# Mutating a nanobody against a single-stranded DNA-binding protein

The target, a single-stranded DNA-binding protein from the Terrabacteria group, presents a site of strands and loops where positive charges lie beside hydrophobic side chains. A binder has to cover the greasy parts without burying a charge that has no partner.

Target sequence: MNKVILIGRTTKDIELKGDETKVANFTLAVIRNVNKEVTDFIPCVAFNHKAEILEKYVKKGNKVAIQGNIQISKYEKDGKTEYNTQVVVDEVFLQ

Starting nanobody (VHH): EVQLVESGGGVVQPGGSLRLSCVASRITDPLSFVAWYRQTPGNQRDWLATISYQGDANYADSVKGRFTVSRDNAKNTVYLQMNSLRPEDTALYYCRDPEYGYWGQGTLVTVSS

In silico complex, binder last:
Amino acid sequence: MNKVILIGRTTKDIELKGDETKVANFTLAVIRNVNKEVTDFIPCVAFNHKAEILEKYVKKGNKVAIQGNIQISKYEKDGKTEYNTQVVVDEVFLQ
Amino acid sequence: EVQLVESGGGVVQPGGSLRLSCVASRITDPLSFVAWYRQTPGNQRDWLATISYQGDANYADSVKGRFTVSRDNAKNTVYLQMNSLRPEDTALYYCRDPEYGYWGQGTLVTVSS
Repeated sequence: MNKVILIGRTTKDIELKGDETKVANFTLAVIRNVNKEVTDFIPCVAFNHKAEILEKYVKKGNKVAIQGNIQISKYEKDGKTEYNTQVVVDEVFLQ
Repeated sequence: EVQLVESGGGVVQPGGSLRLSCVASRITDPLSFVAWYRQTPGNQRDWLATISYQGDANYADSVKGRFTVSRDNAKNTVYLQMNSLRPEDTALYYCRDPEYGYWGQGTLVTVSS
């Protein structure tokens, strides 16, 4: 099972990209519950309907809750193998 | 690339107050989060407070009730109001962009009689 639940604030207004497949890349700032001095900046991606909801209803700094899954991508950059970790949004919960 | 500049430091007597400013330049959109830290010689930087874009703030227990962080997004400026200052508050004070890890140069606060 690969499931993640986040409640955090967006760091920017959400930009909707793509033509046939809509994509929204965004970052959630999540304050650690037992260590308030640390904020995790978690990269997220949403597709199609979920991306449209986020762009339409979520402004910079707004709190949003999501359920998603962690995905790791492997790619080549300048002859080196790079890894990218992000949360893919499955559900959005507006406040 | 953002540039953070602190100001407002100085010498103040115990029990006094100071207001520090952190100005963010070379950006068009205000920072989503800004944090305040302080550092005494020979020690690591201590977290004091963080403020969100909407103005919600969290504080370290050591300064809660005495320090208040606020922001003016129109001026790209974040403030740290320091009240009831003690000699232990003597330090170099920094603002930080915690999302990207940028630091200001710091402003010195000295609390002494």

All structures and binding outcomes here are computed predictions, not laboratory measurements. Numbering runs sequentially along each chain, without an antibody scheme. Each step mutates the parent, meaning the best design so far.

## 1. S32A + Y53W

The binder's S32 (CDR1) rests against target T11, and its Y53 (CDR2) against target K60 and G61. Relative to the starting design, the pair strengthens the predicted association and is kept.

A32 stays on T11, W53 lies on K60, and binder F33 now also reaches T11. A less polar residue at 32 or a broader ring at 53 may improve packing.

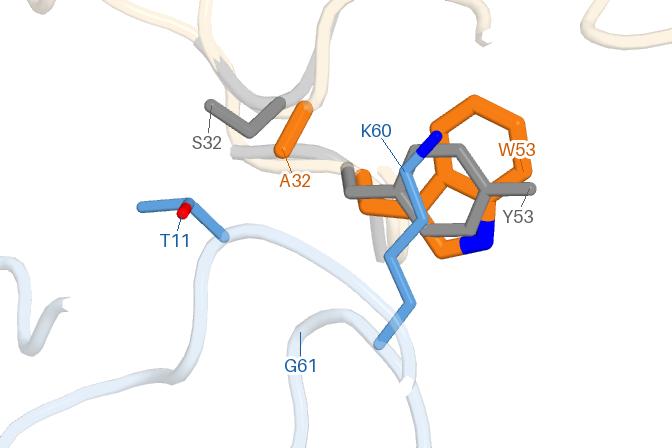
S32A + Y53W near target T11, K60 and G61, with old side chains gray, new ones orange and target residues blue. Here and below, any dashes link polar atoms that lie close in one sampled model; some don't hold up in repeat predictions, and the text doesn't count them.

## 2. S52H + P98L

S52 (CDR2) only grazes target R9, while P98 (CDR3) sits on target F41. The pair appears detrimental to predicted binding and is dropped.

H52 gains packing and a hydrogen bond with R9, and L98 still meets F41, so the contacts do not explain the loss.

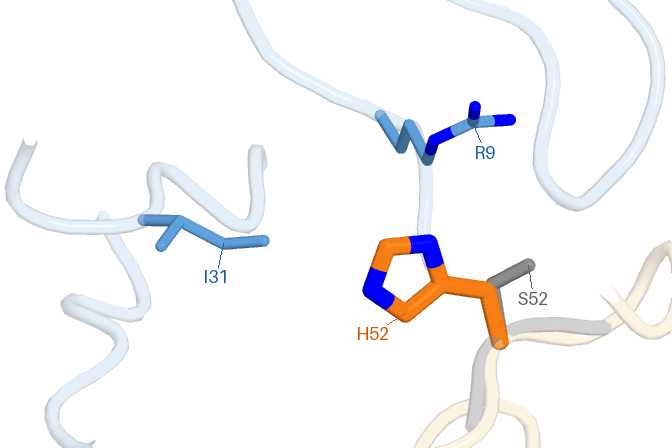
S52H beside target R9 and I31.

## 3. F33Y + D56E + P98Q

F33 (CDR1) lies against target R9, T11, A29 and F41. D56 (CDR2) forms a salt bridge with R9, and P98 touches F41. The model suggests that these mutations lower affinity, so the parent stays.

Y33 retains only A29 and F41, while E56 and Q98 keep their partners. Reduced packing or the loss of proline's rigidity could be responsible.

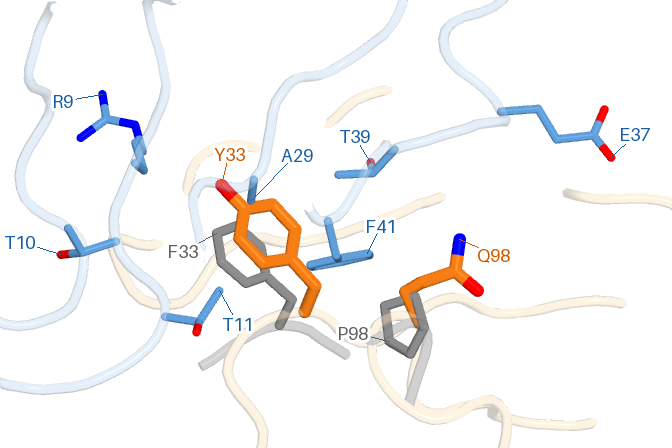
F33Y + P98Q among target R9, T11, A29 and F41.

## 4. W53D + D56W

W53 covers target K60, and D56 pairs with target R9. The predicted consequence is greatly weakened binding, and the variant is discarded.

The model cannot place it reliably. The swap removes both a ring from K60 and an acid from R9, and either could matter.

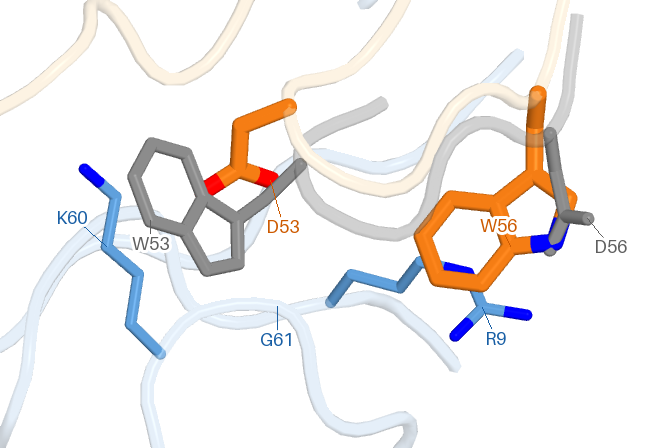
W53D + D56W near target R9, K60 and G61.

## 5. F33L + E99D

F33 spans target R9, T11, A29 and F41, while E99 (CDR3) hydrogen-bonds to T11 and leans on both T11 and F41. After these mutations, the binder is expected to hold on far more loosely than the parent, which stays.

No dependable complex emerges. Leucine lacks the ring's flat face, and aspartate may be too short to reach T11.

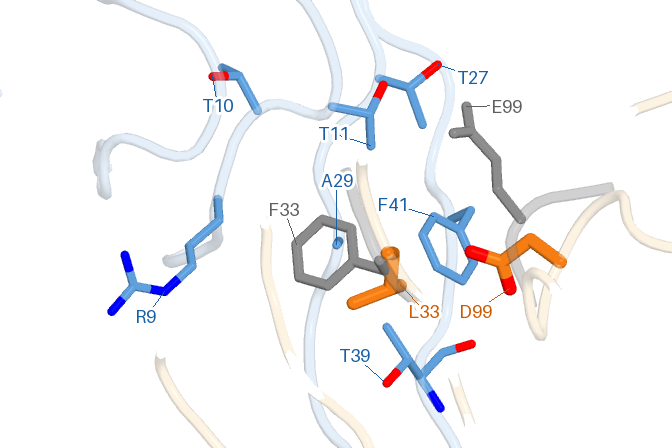
F33L + E99D overlaid on the parent's pose, near target T11, A29 and F41.

## 6. D29W + P30L + Y100V

In CDR1, D29 forms a salt bridge with target K60, and the backbone of P30 hydrogen-bonds to the same lysine. Y100 (CDR3) brushes target K12. Relative to the parent, the set greatly weakens the predicted association and is dropped.

The binding geometry becomes uncertain. Losing the acid and loosening the loop could both undermine the hold on K60.

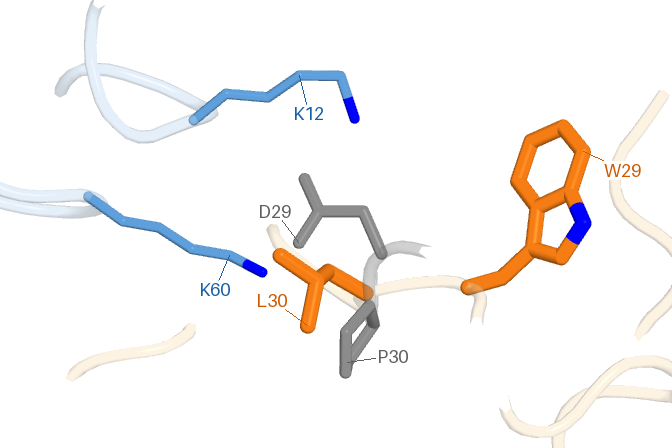
D29W + P30L overlaid on the parent's pose, near target K12 and K60.

## 7. F33Y + S52A + Q54L

F33 contacts target R9, T11, A29 and F41, and S52 skims R9. Q54 (CDR2) rests on target G61 and hydrogen-bonds to R9 and the K60 backbone. The set appears beneficial to predicted binding and becomes the parent.

Y33 keeps T11, A29 and F41, A52 makes no stable contact, and L54 stays on G61 without the hydrogen bonds. Binder D29 now also touches target K12, and W53 reaches G61. Nonpolar packing over glycine's exposed backbone may outweigh the lost bonds. F33Y also figures in step 3, so its own contribution is unclear.

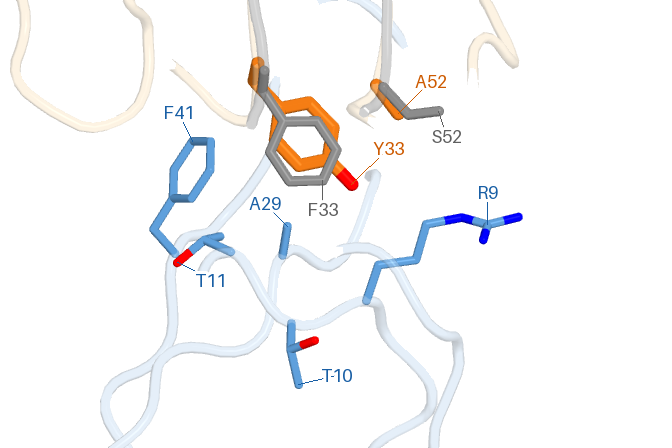
F33Y + S52A among target R9, T11, A29 and F41.

## 8. Y33V + N58P

Y33 lies on target T11, A29 and F41, while N58 (CDR2) lightly touches target I31 and K36. The model suggests that the pair leaves affinity far lower, so it is not kept.

No reliable placement is found. Valine probably cannot span the ring's patch, and proline may distort the backbone at 58.

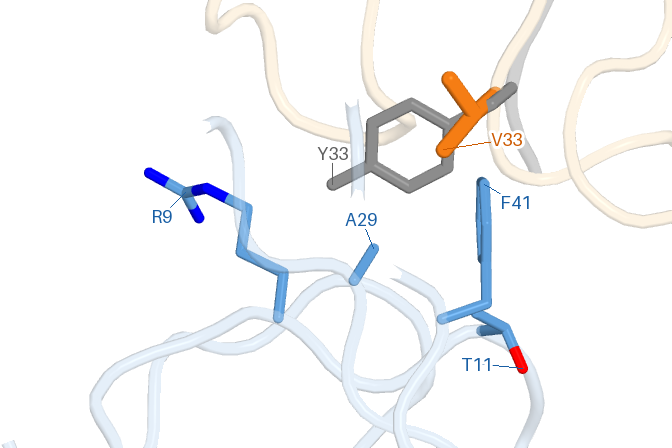
Y33V near target R9, T11, A29 and F41.

## 9. E99V + Y100A

E99 hydrogen-bonds to target T11 and presses on T11 and F41, while Y100 grazes target K12. The computed consequence is much weaker binding, and the parent stays.

The complex is left undefined. Valine's side chain cannot hydrogen-bond to T11, a plausible cost, though Y100A may contribute.

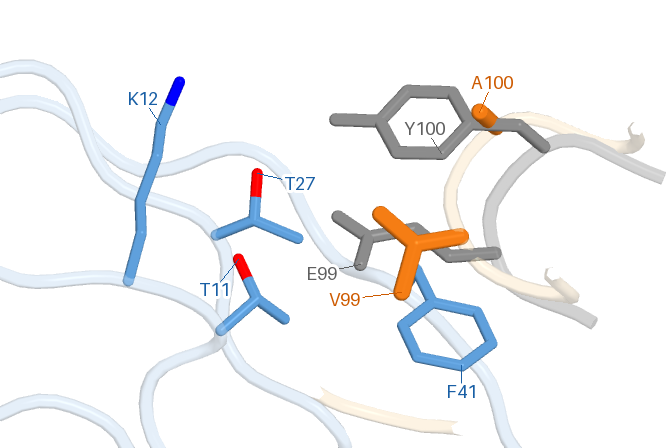
E99V + Y100A near target T11, K12 and F41.

## 10. A32D + D56N

A32 sits against target T11, and D56 pairs with target R9. With these mutations, the modelled binder holds on far more loosely than the parent, and both are dropped.

The model settles on no clear arrangement. Asparagine lacks the charge for a salt bridge, and aspartate at 32 may be costly to bury.

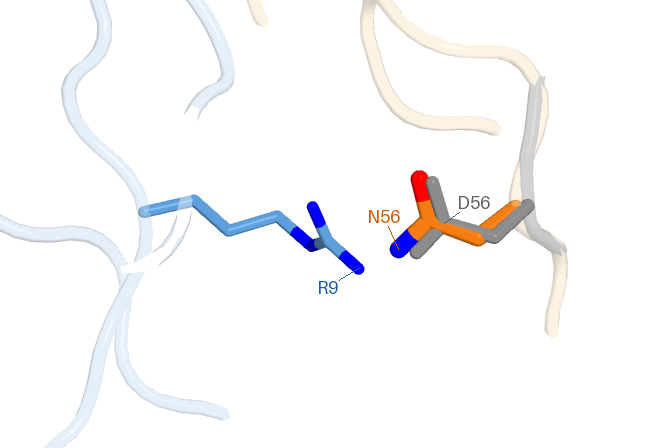
D56N overlaid on the parent's pose, beside target R9.

## 11. P30S + W53Y + N58D

The P30 backbone bonds to target K60, W53 covers K60 and G61, and N58 brushes target I31 and K36. Relative to the parent, the set sharply weakens the predicted association and is discarded.

There is no trustworthy geometry to inspect. Tyrosine at 53 gives a defined complex in the starting design, so a more flexible CDR1 or the new charge at 58 may share the blame.

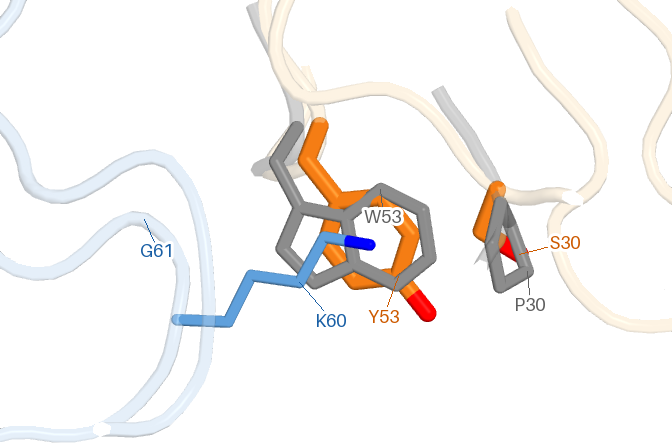
W53Y + P30S overlaid on the parent's pose, near target K60 and G61.

## 12. D29N + W53F + L54T

D29 pairs with target K60 and touches K12. W53 covers K60 and G61, and L54 also rests on G61. The set appears highly detrimental to predicted binding, so the parent stays.

The variant has no well-defined placement. Removing the charge while shrinking two hydrophobic side chains probably erodes the grip around K60.

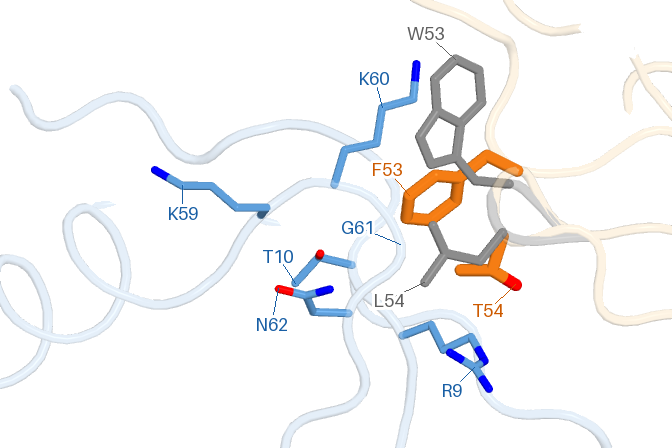
W53F + L54T overlaid on the parent's pose, near target R9, K60 and G61.

## 13. D56E + Y100H

D56 forms its salt bridge with target R9, and Y100 skims target K12. The model suggests that the pair raises affinity, and it is carried forward.

E56 keeps the bridge, while H100 has no lasting target contact. Glutamate's extra reach might suit R9, but D56E is also part of the loss in step 3, and the contacts do not explain the gain.

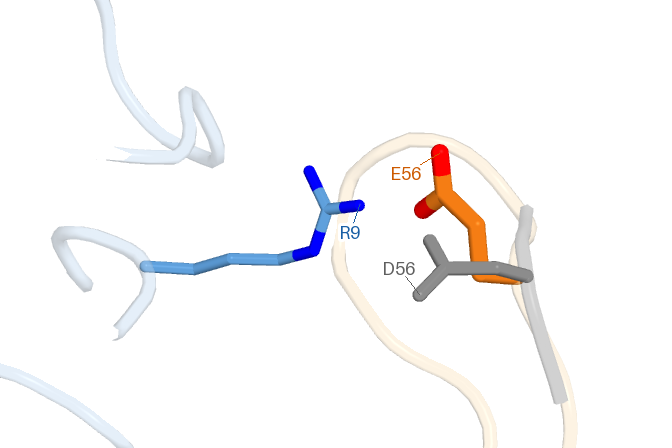
D56E beside target R9.

## 14. A32Y + W53H

A32 touches target T11, and W53 lies across target K60 and G61. The expected consequence is greatly weakened binding, and the pair is dropped.

The model cannot position the binder with confidence. Tyrosine may crowd T11, while histidine offers K60 a smaller, more polar ring.

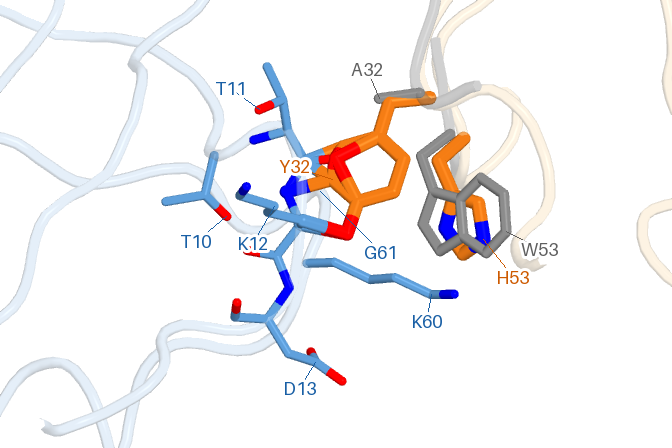
A32Y + W53H near target T11, K60 and G61.

## 15. D29E + P98L

D29 pairs with target K60, and P98 rests on target F41. After these mutations, the binder is predicted to hold on far more loosely than the parent, which stays.

E29 keeps the salt bridge and touches target K12, and L98 still meets F41. The contacts offer no explanation, but P98L recurs from step 2.

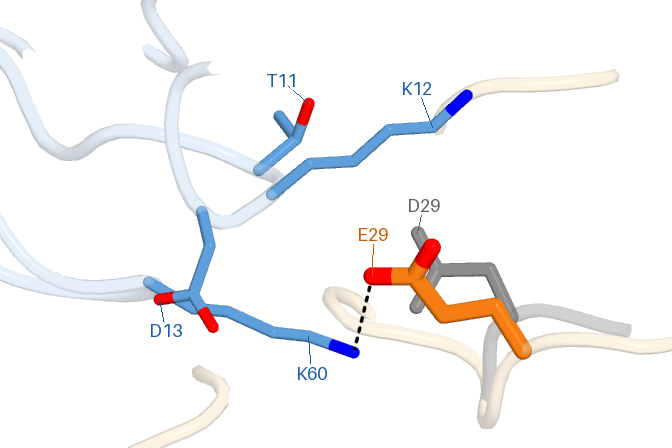
D29E near target K12 and K60.

## 16. E56D + P98L

E56 pairs with target R9, and P98 contacts target F41. Relative to the parent, the pair greatly weakens the predicted association and is discarded.

D56 and L98 keep the same partners. Since earlier parents carry D56, suspicion falls mainly on P98L. Proline may hold CDR3 in shape, although it is never replaced alone.

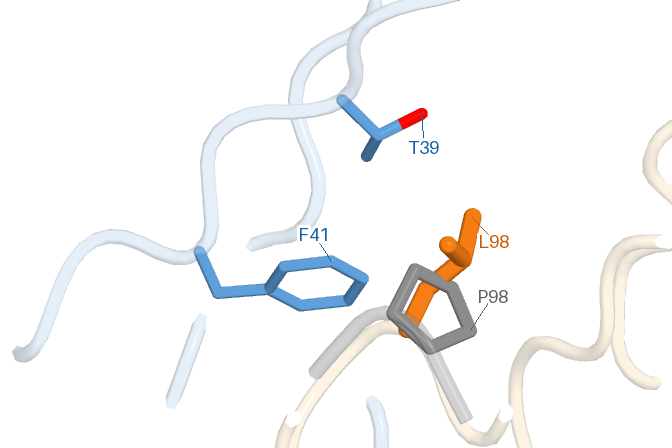
P98L beside target T39 and F41.

## 17. D29Y + E56R

D29 and E56 form salt bridges with target K60 and R9, respectively. The pair appears strongly detrimental to predicted binding and is dropped.

No credible complex is obtained. Both acids are gone, and arginine at 56 would likely repel R9.

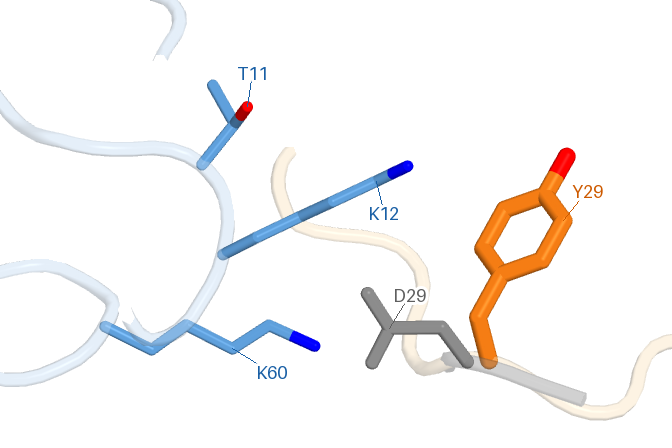
D29Y overlaid on the parent's pose, near target T11, K12 and K60.

## What the target wants

The best design comes from step 13 and carries S32A + F33Y + S52A + Y53W + Q54L + D56E + Y100H. It is predicted to bind far better than the start, with moderate confidence in the modelled interface.

Final sequence: EVQLVESGGGVVQPGGSLRLSCVASRITDPLAYVAWYRQTPGNQRDWLATIAWLGEANYADSVKGRFTVSRDNAKNTVYLQMNSLRPEDTALYYCRDPEHGYWGQGTLVTVSS

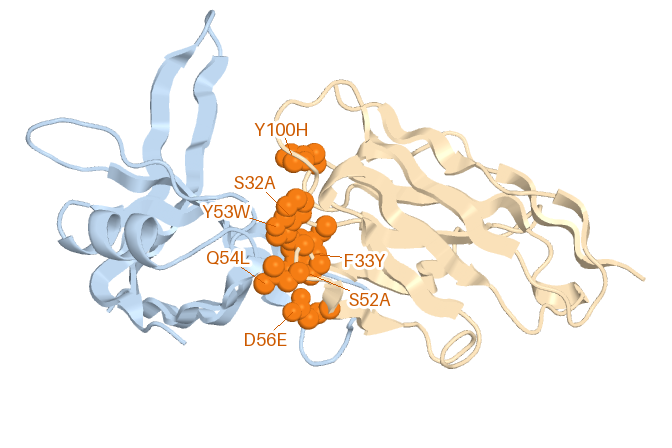
The final complex, with the target pale blue, the binder pale orange and side chains that differ from the start as orange spheres.

Mutations always come in groups here, so preferences at single positions are inferences. The predictions favor binder acids facing the target's positive charges: D29 at K60, and glutamate or aspartate at 56 facing R9. Around target T11, A29 and F41, they favor a small residue at binder position 32, an aromatic ring at 33, and E99 with its hydrogen bond to T11.

Over target K60 and G61, the favored cover is the broad ring of W53, with nonpolar L54 beside it. The binder's framework W47, never varied, rests on target K36 and E37, and its N58 also meets K36.

The predictions argue against removing either salt bridge, putting bulk or charge at 32, or shrinking the rings at 33 and 53. They also favor keeping binder P30 and P98. Every variant that replaces P98 fares worse, even though the contact with target F41 survives.